Editing a nanobody against a bacterial cupredoxin-like protein

The target is an EfeO-type cupredoxin-like domain-containing protein from bacteria: MGKNGFIGMALLCLAFAFNAHGEEKAFRAVPDNDGVQQVDVVGGSYFFTPKHIVVKANLPVELKVRKEPGAVPHTIVLRAPDAGIDFAVELDKEPKTVKFTPTKVGRYQFFCDKKLPFLESHREKGMFGILEVVAQ

The binder starts as this nanobody: QVQLQESGGGLVQAGGSLRLSCAASGSTFKIYASGWYRQAPGKEREFVAGIFSEDLILYADSVKGRFTISRDNDTVYLQMNSLKPEDTAVYYCAAHIEDLDTGSKPENYWGQGTQVTVSS

Structure prediction before any mutation:
């Protein structure tokens, strides 16, 4: 009931509503037998799916990243070296694997860093998501 | 210095057509991207159409199917069909250009604008 107050049953509905209204439902990675947390990520204009990814700290993560077909270029970027997360990858139709092991609990924004001349950047158009690192 | 000049604006009845042109001049240059913006009175300037690479052409949703951007060498065009009073605006040419005479990095250049007025 941490964020709950009095709104017990309504809080449960609001908690689901927060998950539904604030962001797409979180994708929680499940570590495999080797402890690897695999997540498929698709980028397009101007989105990532899933927009919210939850992983456990101190276990390896493998993001399998690709873009939807089309001529607009896209990347996936996350700069959090203090947390063991530091990558910048150009997306292709063919999947690429991004590997890292997060070491610090927190919420980290990943985004596309592309910008076409005289247009808003893809990040400004909403092409970002959250990588949430939780304790084991 | 590179300069952009629009032409082809004017007054037209609703349902009519206009073709805007934008020519670059004033230096030796290389054009990397070309586009059109518009600004109606009291509104923010908004993107209309752009050519960003050989295979990347984008349109604002409000003009898709009615407007066509094209480019022939150093001139970019905007064919505007099925015009509506809501299309009334000053239309600005934009381009991402390397001015080879100055050796500068490619920059964004803007034209002076051409008025398009669509009457009912």
């Amino acid at each position: 009931m941490g964020k709950n107050g009095f709104i017990g049953m309504a809080l449960l509905c609001l908690a689901f509503a927060f998950n539904a209204h604030g962001e797409e439902k979180a994708f929680r990675a499940v570590p495999d037998n080797d402890g690897v947390q695999q997540v498929d990520v698709v980028g397009g204009s101007y989105f990532f799916t899933p927009k919210h990814i939850v992983v456990k700290a101190n276990l390896p993560v493998e993001l399998k990243v690709r873009k939807e077909p089309g001529a607009v270029p896209h990347t996936i970027v996350l700069r959090a070296p203090d947390a063991g997360i530091d990558f910048a990858v150009e997306l292709d139709k063919e999947p690429k694997t991004v590997k890292f092991t997060p070491t610090k609990v927190g919420r980290y924004q990943f985004f596309c860093d592309k910008k076409l001349p005289f247009l808003e950047s893809h990040r400004e158009k909403g092409m970002f998501g959250i990588l949430e690192v939780v304790a084991q | 210095q590179v300069q952009l000049q629009e032409s082809g604006g004017g007054l037209v009845q609703a349902g009519g057509s206009l073709r805007l042109s934008c020519a670059a001049s004033g230096s030796t240059f290389k054009i990397y991207a070309s586009g059109w913006y518009r600004q109606a009175p009291g509104k923010e300037r908004e993107f209309v159409a752009g050519i960003f690479s050989e295979d990347l052409i984008l349109y604002a949703d409000s003009v898709k199917g009615r407007f066509t951007i094209s480019r022939d060498n150093d001139t970019v065009y905007l064919q505007m069909n099925s015009l509506k009073p809501e299309d009334t605006a000053v239309y600005y040419c934009a381009a991402h250009i390397e001015d080879l005479d100055t050796g500068s990095k490619p920059e964004n250049y803007w034209g002076q604008g051409t008025q398009v007025t669509v009457s009912s």

The site consists of the target's loop residues Y46, A71 to P73 and K114 to L119, with E90 on a strand and H122 in a helix. At the start, the binder gathers around the greasy stretch of target L116, P117, F118 and L119. Numbering runs sequentially along each chain, not by an antibody scheme. All structures and binding effects here are computed, not measured. Each candidate is compared with the baseline, the best design so far.

Would S34L+L56E+N108D count as an affinity-maturing change? No, predicted affinity erodes sharply. In the baseline, CDR1's S34 grazes target F118, CDR3's N108 rests against it, and CDR2's L56 lies on target A71, V72 and L116. The candidate cannot be placed reliably, so any cost of adding acids to this greasy surface is conjecture.

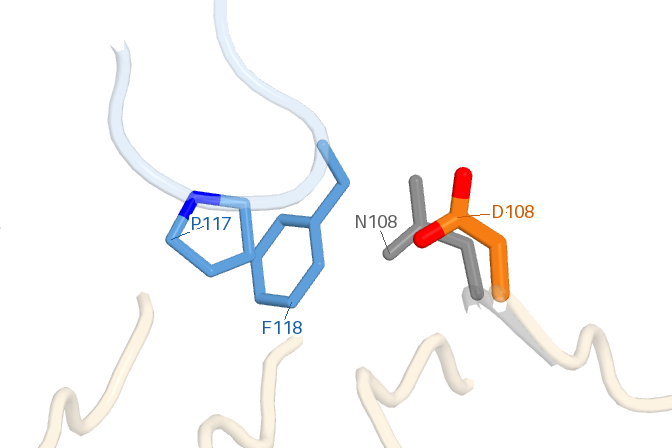
N108D on the baseline pose near target P117 and F118, with the old side chain gray, the new one orange and target residues blue. Here and below, any dashes link polar atoms that lie close in one sampled model; the text follows the consensus of the predictions, so the two can differ.

Would one expect F52W+L56E+N108D to bind less well than the baseline? Yes, far weaker binding is predicted. The baseline's F52, in CDR2, covers target L116 through L119. Enlarging that ring alongside the same two acids leaves no dependable pose from which to read a cause.

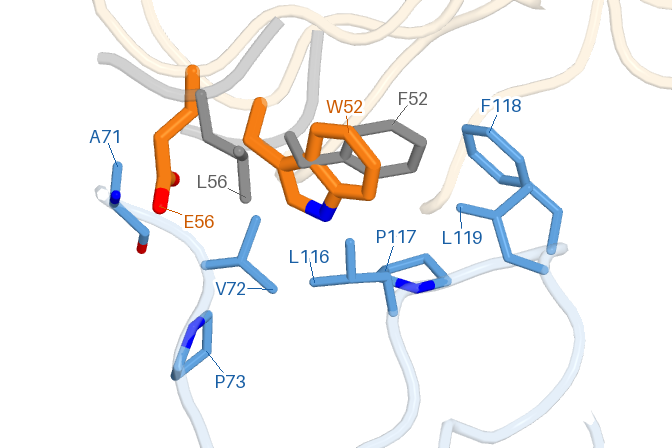
F52W+L56E on the baseline pose, near target A71 to P73 and L116 to L119.

Does A33P+F52H+L56V leave binding intact? No, it severely impairs modelled binding. CDR1's A33 normally touches target P117 and F118. Proline constrains the backbone, histidine is more polar than phenylalanine, and valine is shorter than leucine. Any could disturb the fit, but the candidate's placement is uncertain.

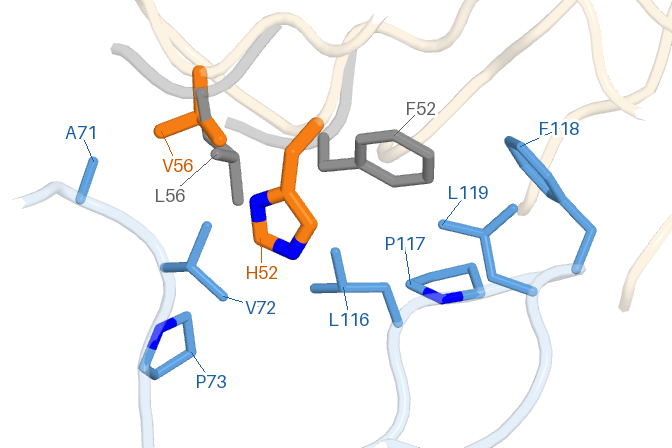
F52H+L56V on the baseline pose, near target A71 to P73 and L116 to L119.

Does A33Y+L58K+H96R mature affinity? No, computed affinity falls. In the baseline, CDR2's L58 skims target Y46, V72, L116 and L119, while CDR3's H96 meets target P117. A bulky ring and two long cations may suit this nonpolar patch poorly, though no trustworthy pose emerges to confirm it.

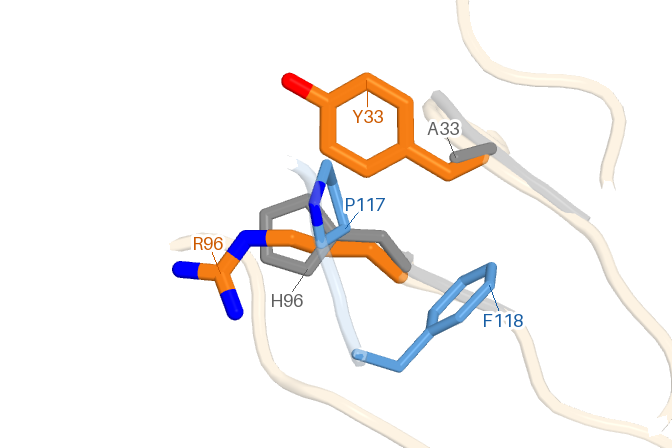
A33Y+H96R on the baseline pose, beside target P117 and F118.

Should S34M+I57F bind less well than the baseline? No, better binding is predicted, and both edits carry forward. M34 only brushes target F118, as serine does, and CDR2 position 57 has no lasting target contact with either side chain. The contacts do not explain the gain.

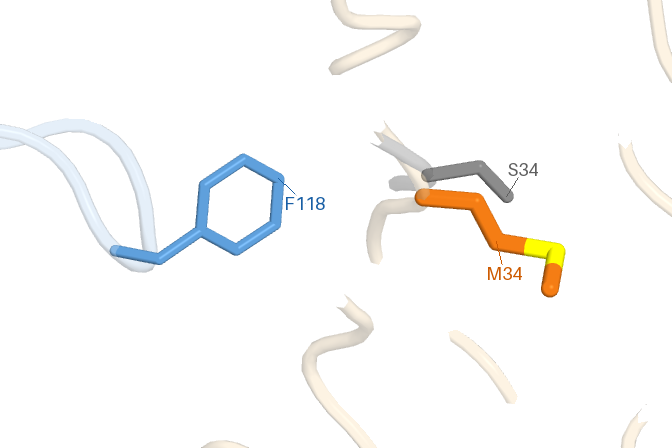
S34M beside target F118.

Does F52W+L56E+N108D, applied to this new baseline, leave binding intact? Yes, it greatly improves predicted binding and carries forward. The pose shifts. Where F52 covers target L116 through L119, W52 meets target P73, K115, L116 and H122 and hydrogen-bonds to the K115 backbone, which phenylalanine's ring cannot do. D108 keeps its contact with target F118 and adds contact with P117, a hydrogen bond to the F118 backbone and a salt bridge to K115. E56 now lies against target P73, though near the like-charged target E90.

With the shift, binder A33 moves to target L116, and the framework's Y37 switches its hydrogen bond from the backbone of target F118 to that of P117. The same edits fare badly without M34 and F57, so their value depends on the surrounding sequence.

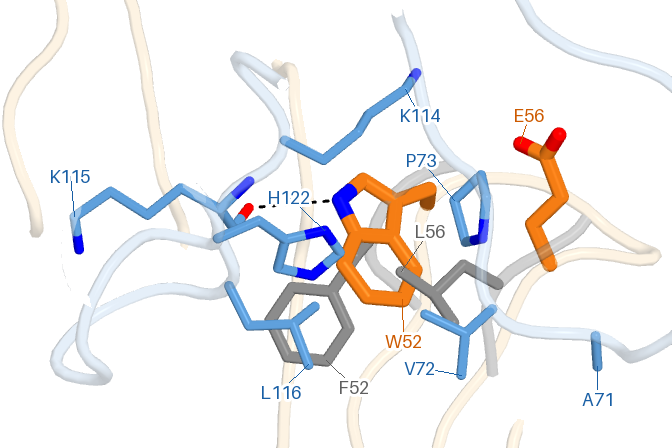
F52W+L56E with the old binder laid onto the new pose, near target A71 to P73, K114 to L116 and H122.

Would A33S+M34L+E107Y be considered affinity-maturing? Yes, predicted affinity rises, and this becomes the baseline. S33 keeps alanine's contact with target L116 and adds a hydrogen bond to the target K115 backbone. L34, like methionine, just grazes target L116 and P117, and CDR3 position 107 stays clear of steady contact. The new bond is a plausible cause, but no candidate isolates it.

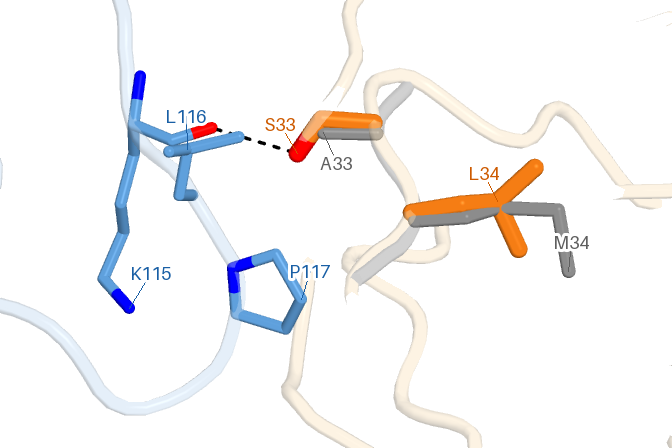
A33S+M34L beside target K115, L116 and P117.

Would one anticipate weaker binding from S33R+Y109F? Yes, the predicted loss is large. S33 sits close against target K115 and L116, where arginine would bring bulk and positive charge toward a lysine. CDR3's Y109 only skims target F118. Crowding at 33 seems likely, but the candidate has no reliable pose.

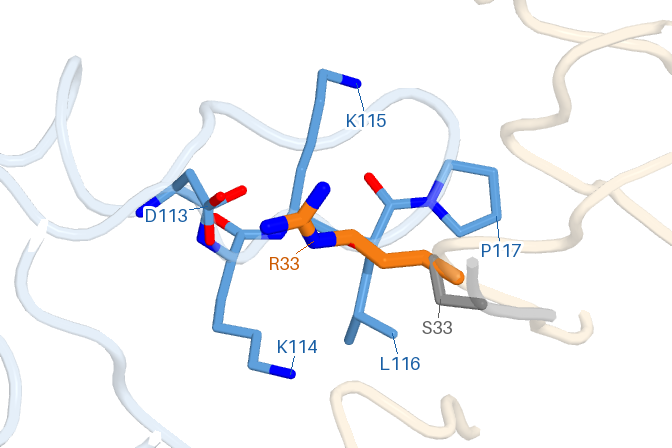
S33R on the baseline pose, beside target D113 to P117.

Does binding survive W52F+E56L, a return to the starting residues? No, modelled binding suffers badly. F52 retains contact with target P73 and K114 to L116, but lacks tryptophan's reach to V72 and H122 and its bond to the K115 backbone. L56 touches target P73 as glutamate does. Binder F57 also loses the contact and backbone hydrogen bond it makes with target A71 in this baseline. Removing the like charge near target E90 evidently does not make up for these losses.

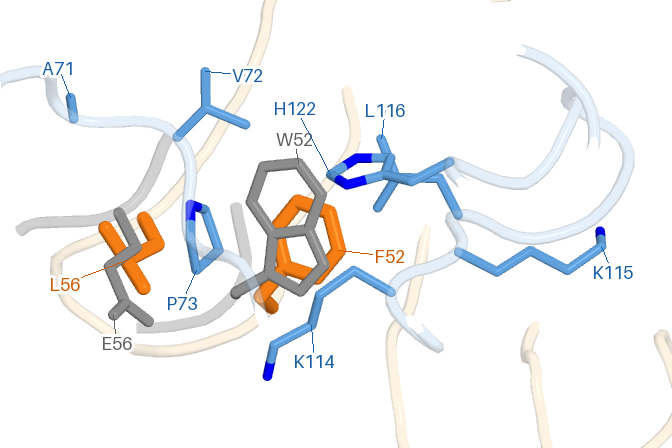
W52F+E56L near target A71 to P73, K114 to L116 and H122.

Is G35N+F57T+Y109F an affinity-maturing change? No, computed affinity drops steeply. In CDR1, N35 presses on target P117, which glycine only grazes, and F109 remains marginal to target F118. T57 gives up most of the contact with target A71, including the backbone-to-backbone hydrogen bond. The ring at 57 may help hold the two backbones together, though the other edits could share the blame.

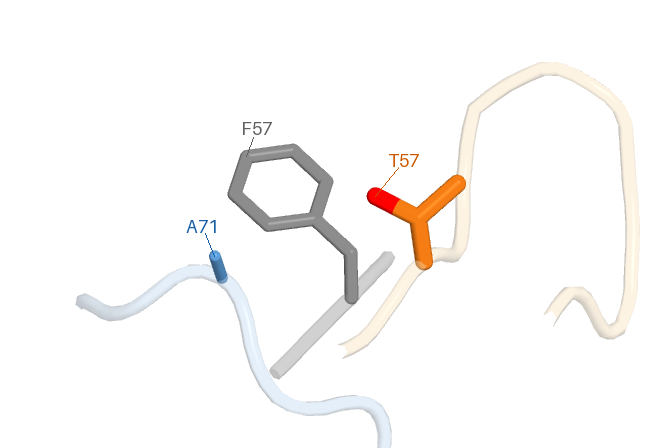
F57T beside target A71.

Should W52G+D108I bind less well than the baseline? Yes, much weaker binding is predicted, in a different pose. Glycine abandons tryptophan's broad contact and merely brushes target L119. I108 still touches target P117 and F118, but makes neither the salt bridge to K115 nor the bond to the F118 backbone.

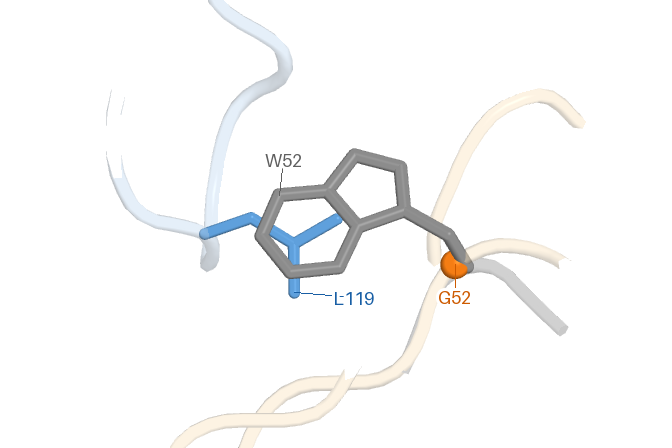
W52G with the old binder laid onto the new pose, near target L119.

Does L34I+H96W+D108L leave binding intact? No, predicted binding is heavily impaired. I34 stays peripheral, and W96 meets target K115 and P117 just as histidine does. L108 keeps only the contact with target P117, and CDR3's A94 loses target F118. Binder Y37 and L58 gain nonpolar contacts, which apparently cannot replace aspartate's polar bonds.

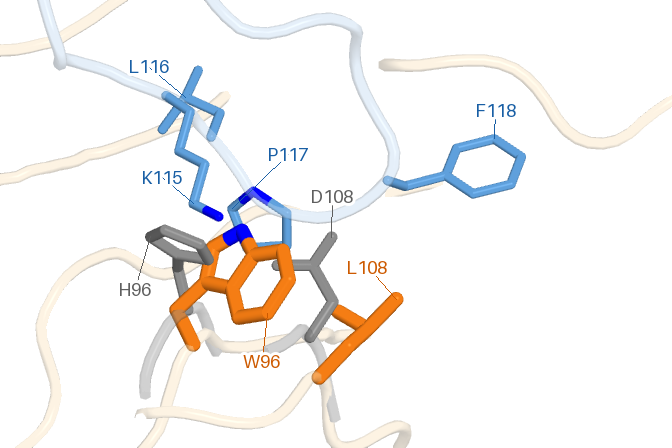
D108L+H96W beside target K115 to F118.

Would G50M+A94W+H96Y mature affinity? No, it sharply erodes predicted affinity. In the baseline, CDR2's G50 grazes target L116, A94 sits against target P117 and F118, and H96 touches target K115 and P117. Larger side chains may fill room the target loop needs, though no credible pose is available to check.

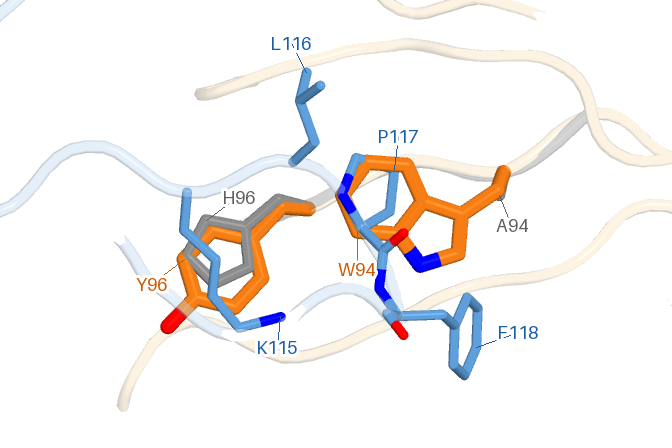
A94W+H96Y on the baseline pose, beside target K115 to F118.

Would one expect I51Y+D55Y+D108Y to bind less well? Yes, modelled binding is far weaker. CDR2 positions 51 and 55 still only skim target L116 and A71, respectively. Y108 lies against target K115, P117 and F118 without aspartate's salt bridge or hydrogen bond. Binder A94 loses target P117, and binder H96 loses both K115 and P117. Touching the lysine seems a poor substitute for pairing with its charge.

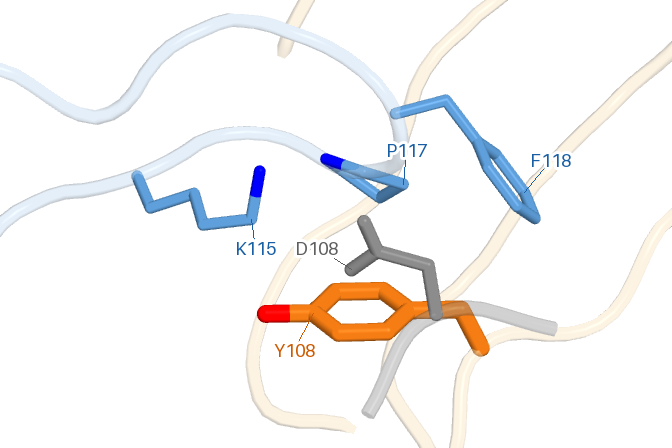
D108Y beside target K115, P117 and F118.

Is binding preserved with L34I+F57T+D108W? No, computed binding falls a long way. Beyond reshaping the peripheral L34, the edits remove the ring beside target A71 and the acid paired with target K115. Either loss could matter, but the candidate cannot be positioned with confidence.

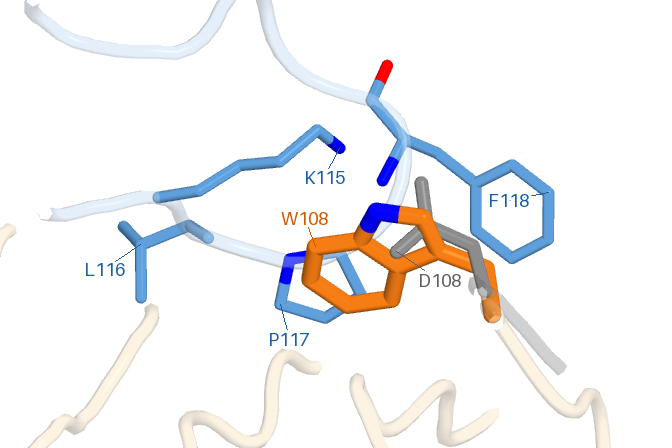
D108W on the baseline pose, beside target K115 to F118.

Does S33D+G50V+A94I count as affinity maturation? No, predicted affinity declines steeply. Aspartate replaces the hydroxyl at the residue bonded to the target K115 backbone, while branched side chains replace small ones near target L116, P117 and F118. Crowding is again plausible, but remains an inference without a dependable pose.

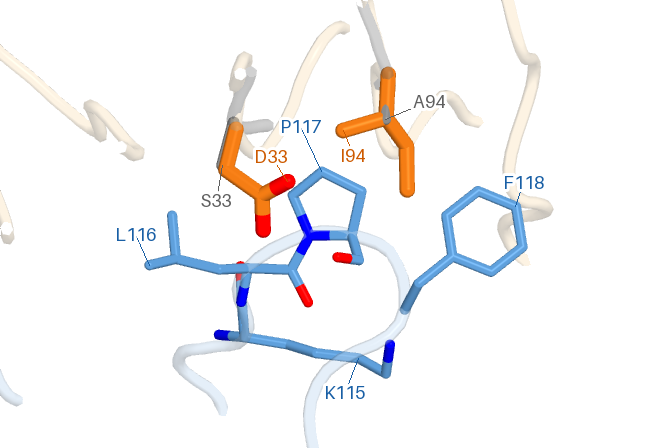
S33D+A94I on the baseline pose, beside target K115 to F118.

The best design overall carries A33S+S34L+F52W+L56E+I57F+E107Y+N108D. It is predicted to bind far better than the start, with a confidently modelled interface, and its sequence is: QVQLQESGGGLVQAGGSLRLSCAASGSTFKIYSLGWYRQAPGKEREFVAGIWSEDEFLYADSVKGRFTISRDNDTVYLQMNSLKPEDTAVYYCAAHIEDLDTGSKPYDYWGQGTQVTVSS

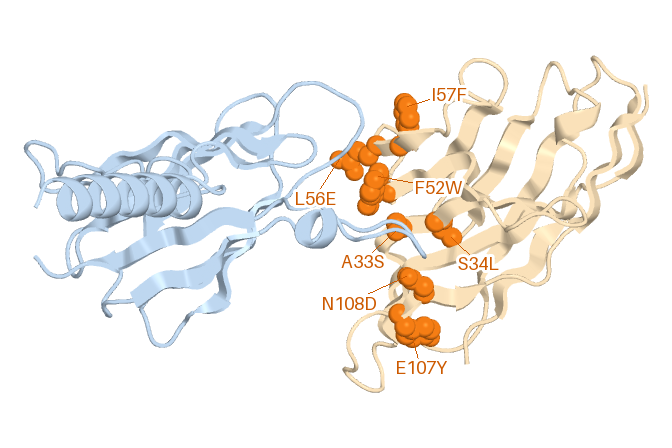
The whole final complex, with the target pale blue, the binder pale orange and side chains that differ from the start as orange spheres.

The predictions favor a binder that surrounds the target's K114 to L119 loop with nonpolar contacts and a few well-placed polar bonds. They favor tryptophan at 52 and a small serine at 33, both hydrogen-bonded to the target K115 backbone, and aspartate at 108 to pair with that lysine and bond to the target F118 backbone. An aromatic residue at 57 accompanies the backbone pairing with target A71. Binder Y37, F47, L58, A94, H96 and W110 complete the cradle. E56 is accommodated near target E90, but its own benefit is unproven, as is that of L34 and Y107.

The predictions disfavor shrinking 52 or 57, trading the acid at 108 for a greasy or aromatic residue, and adding bulk at 33, 50 or 94. Because every candidate combines edits, these preferences are inferred from groups of changes, and they may hold only in this sequence and pose.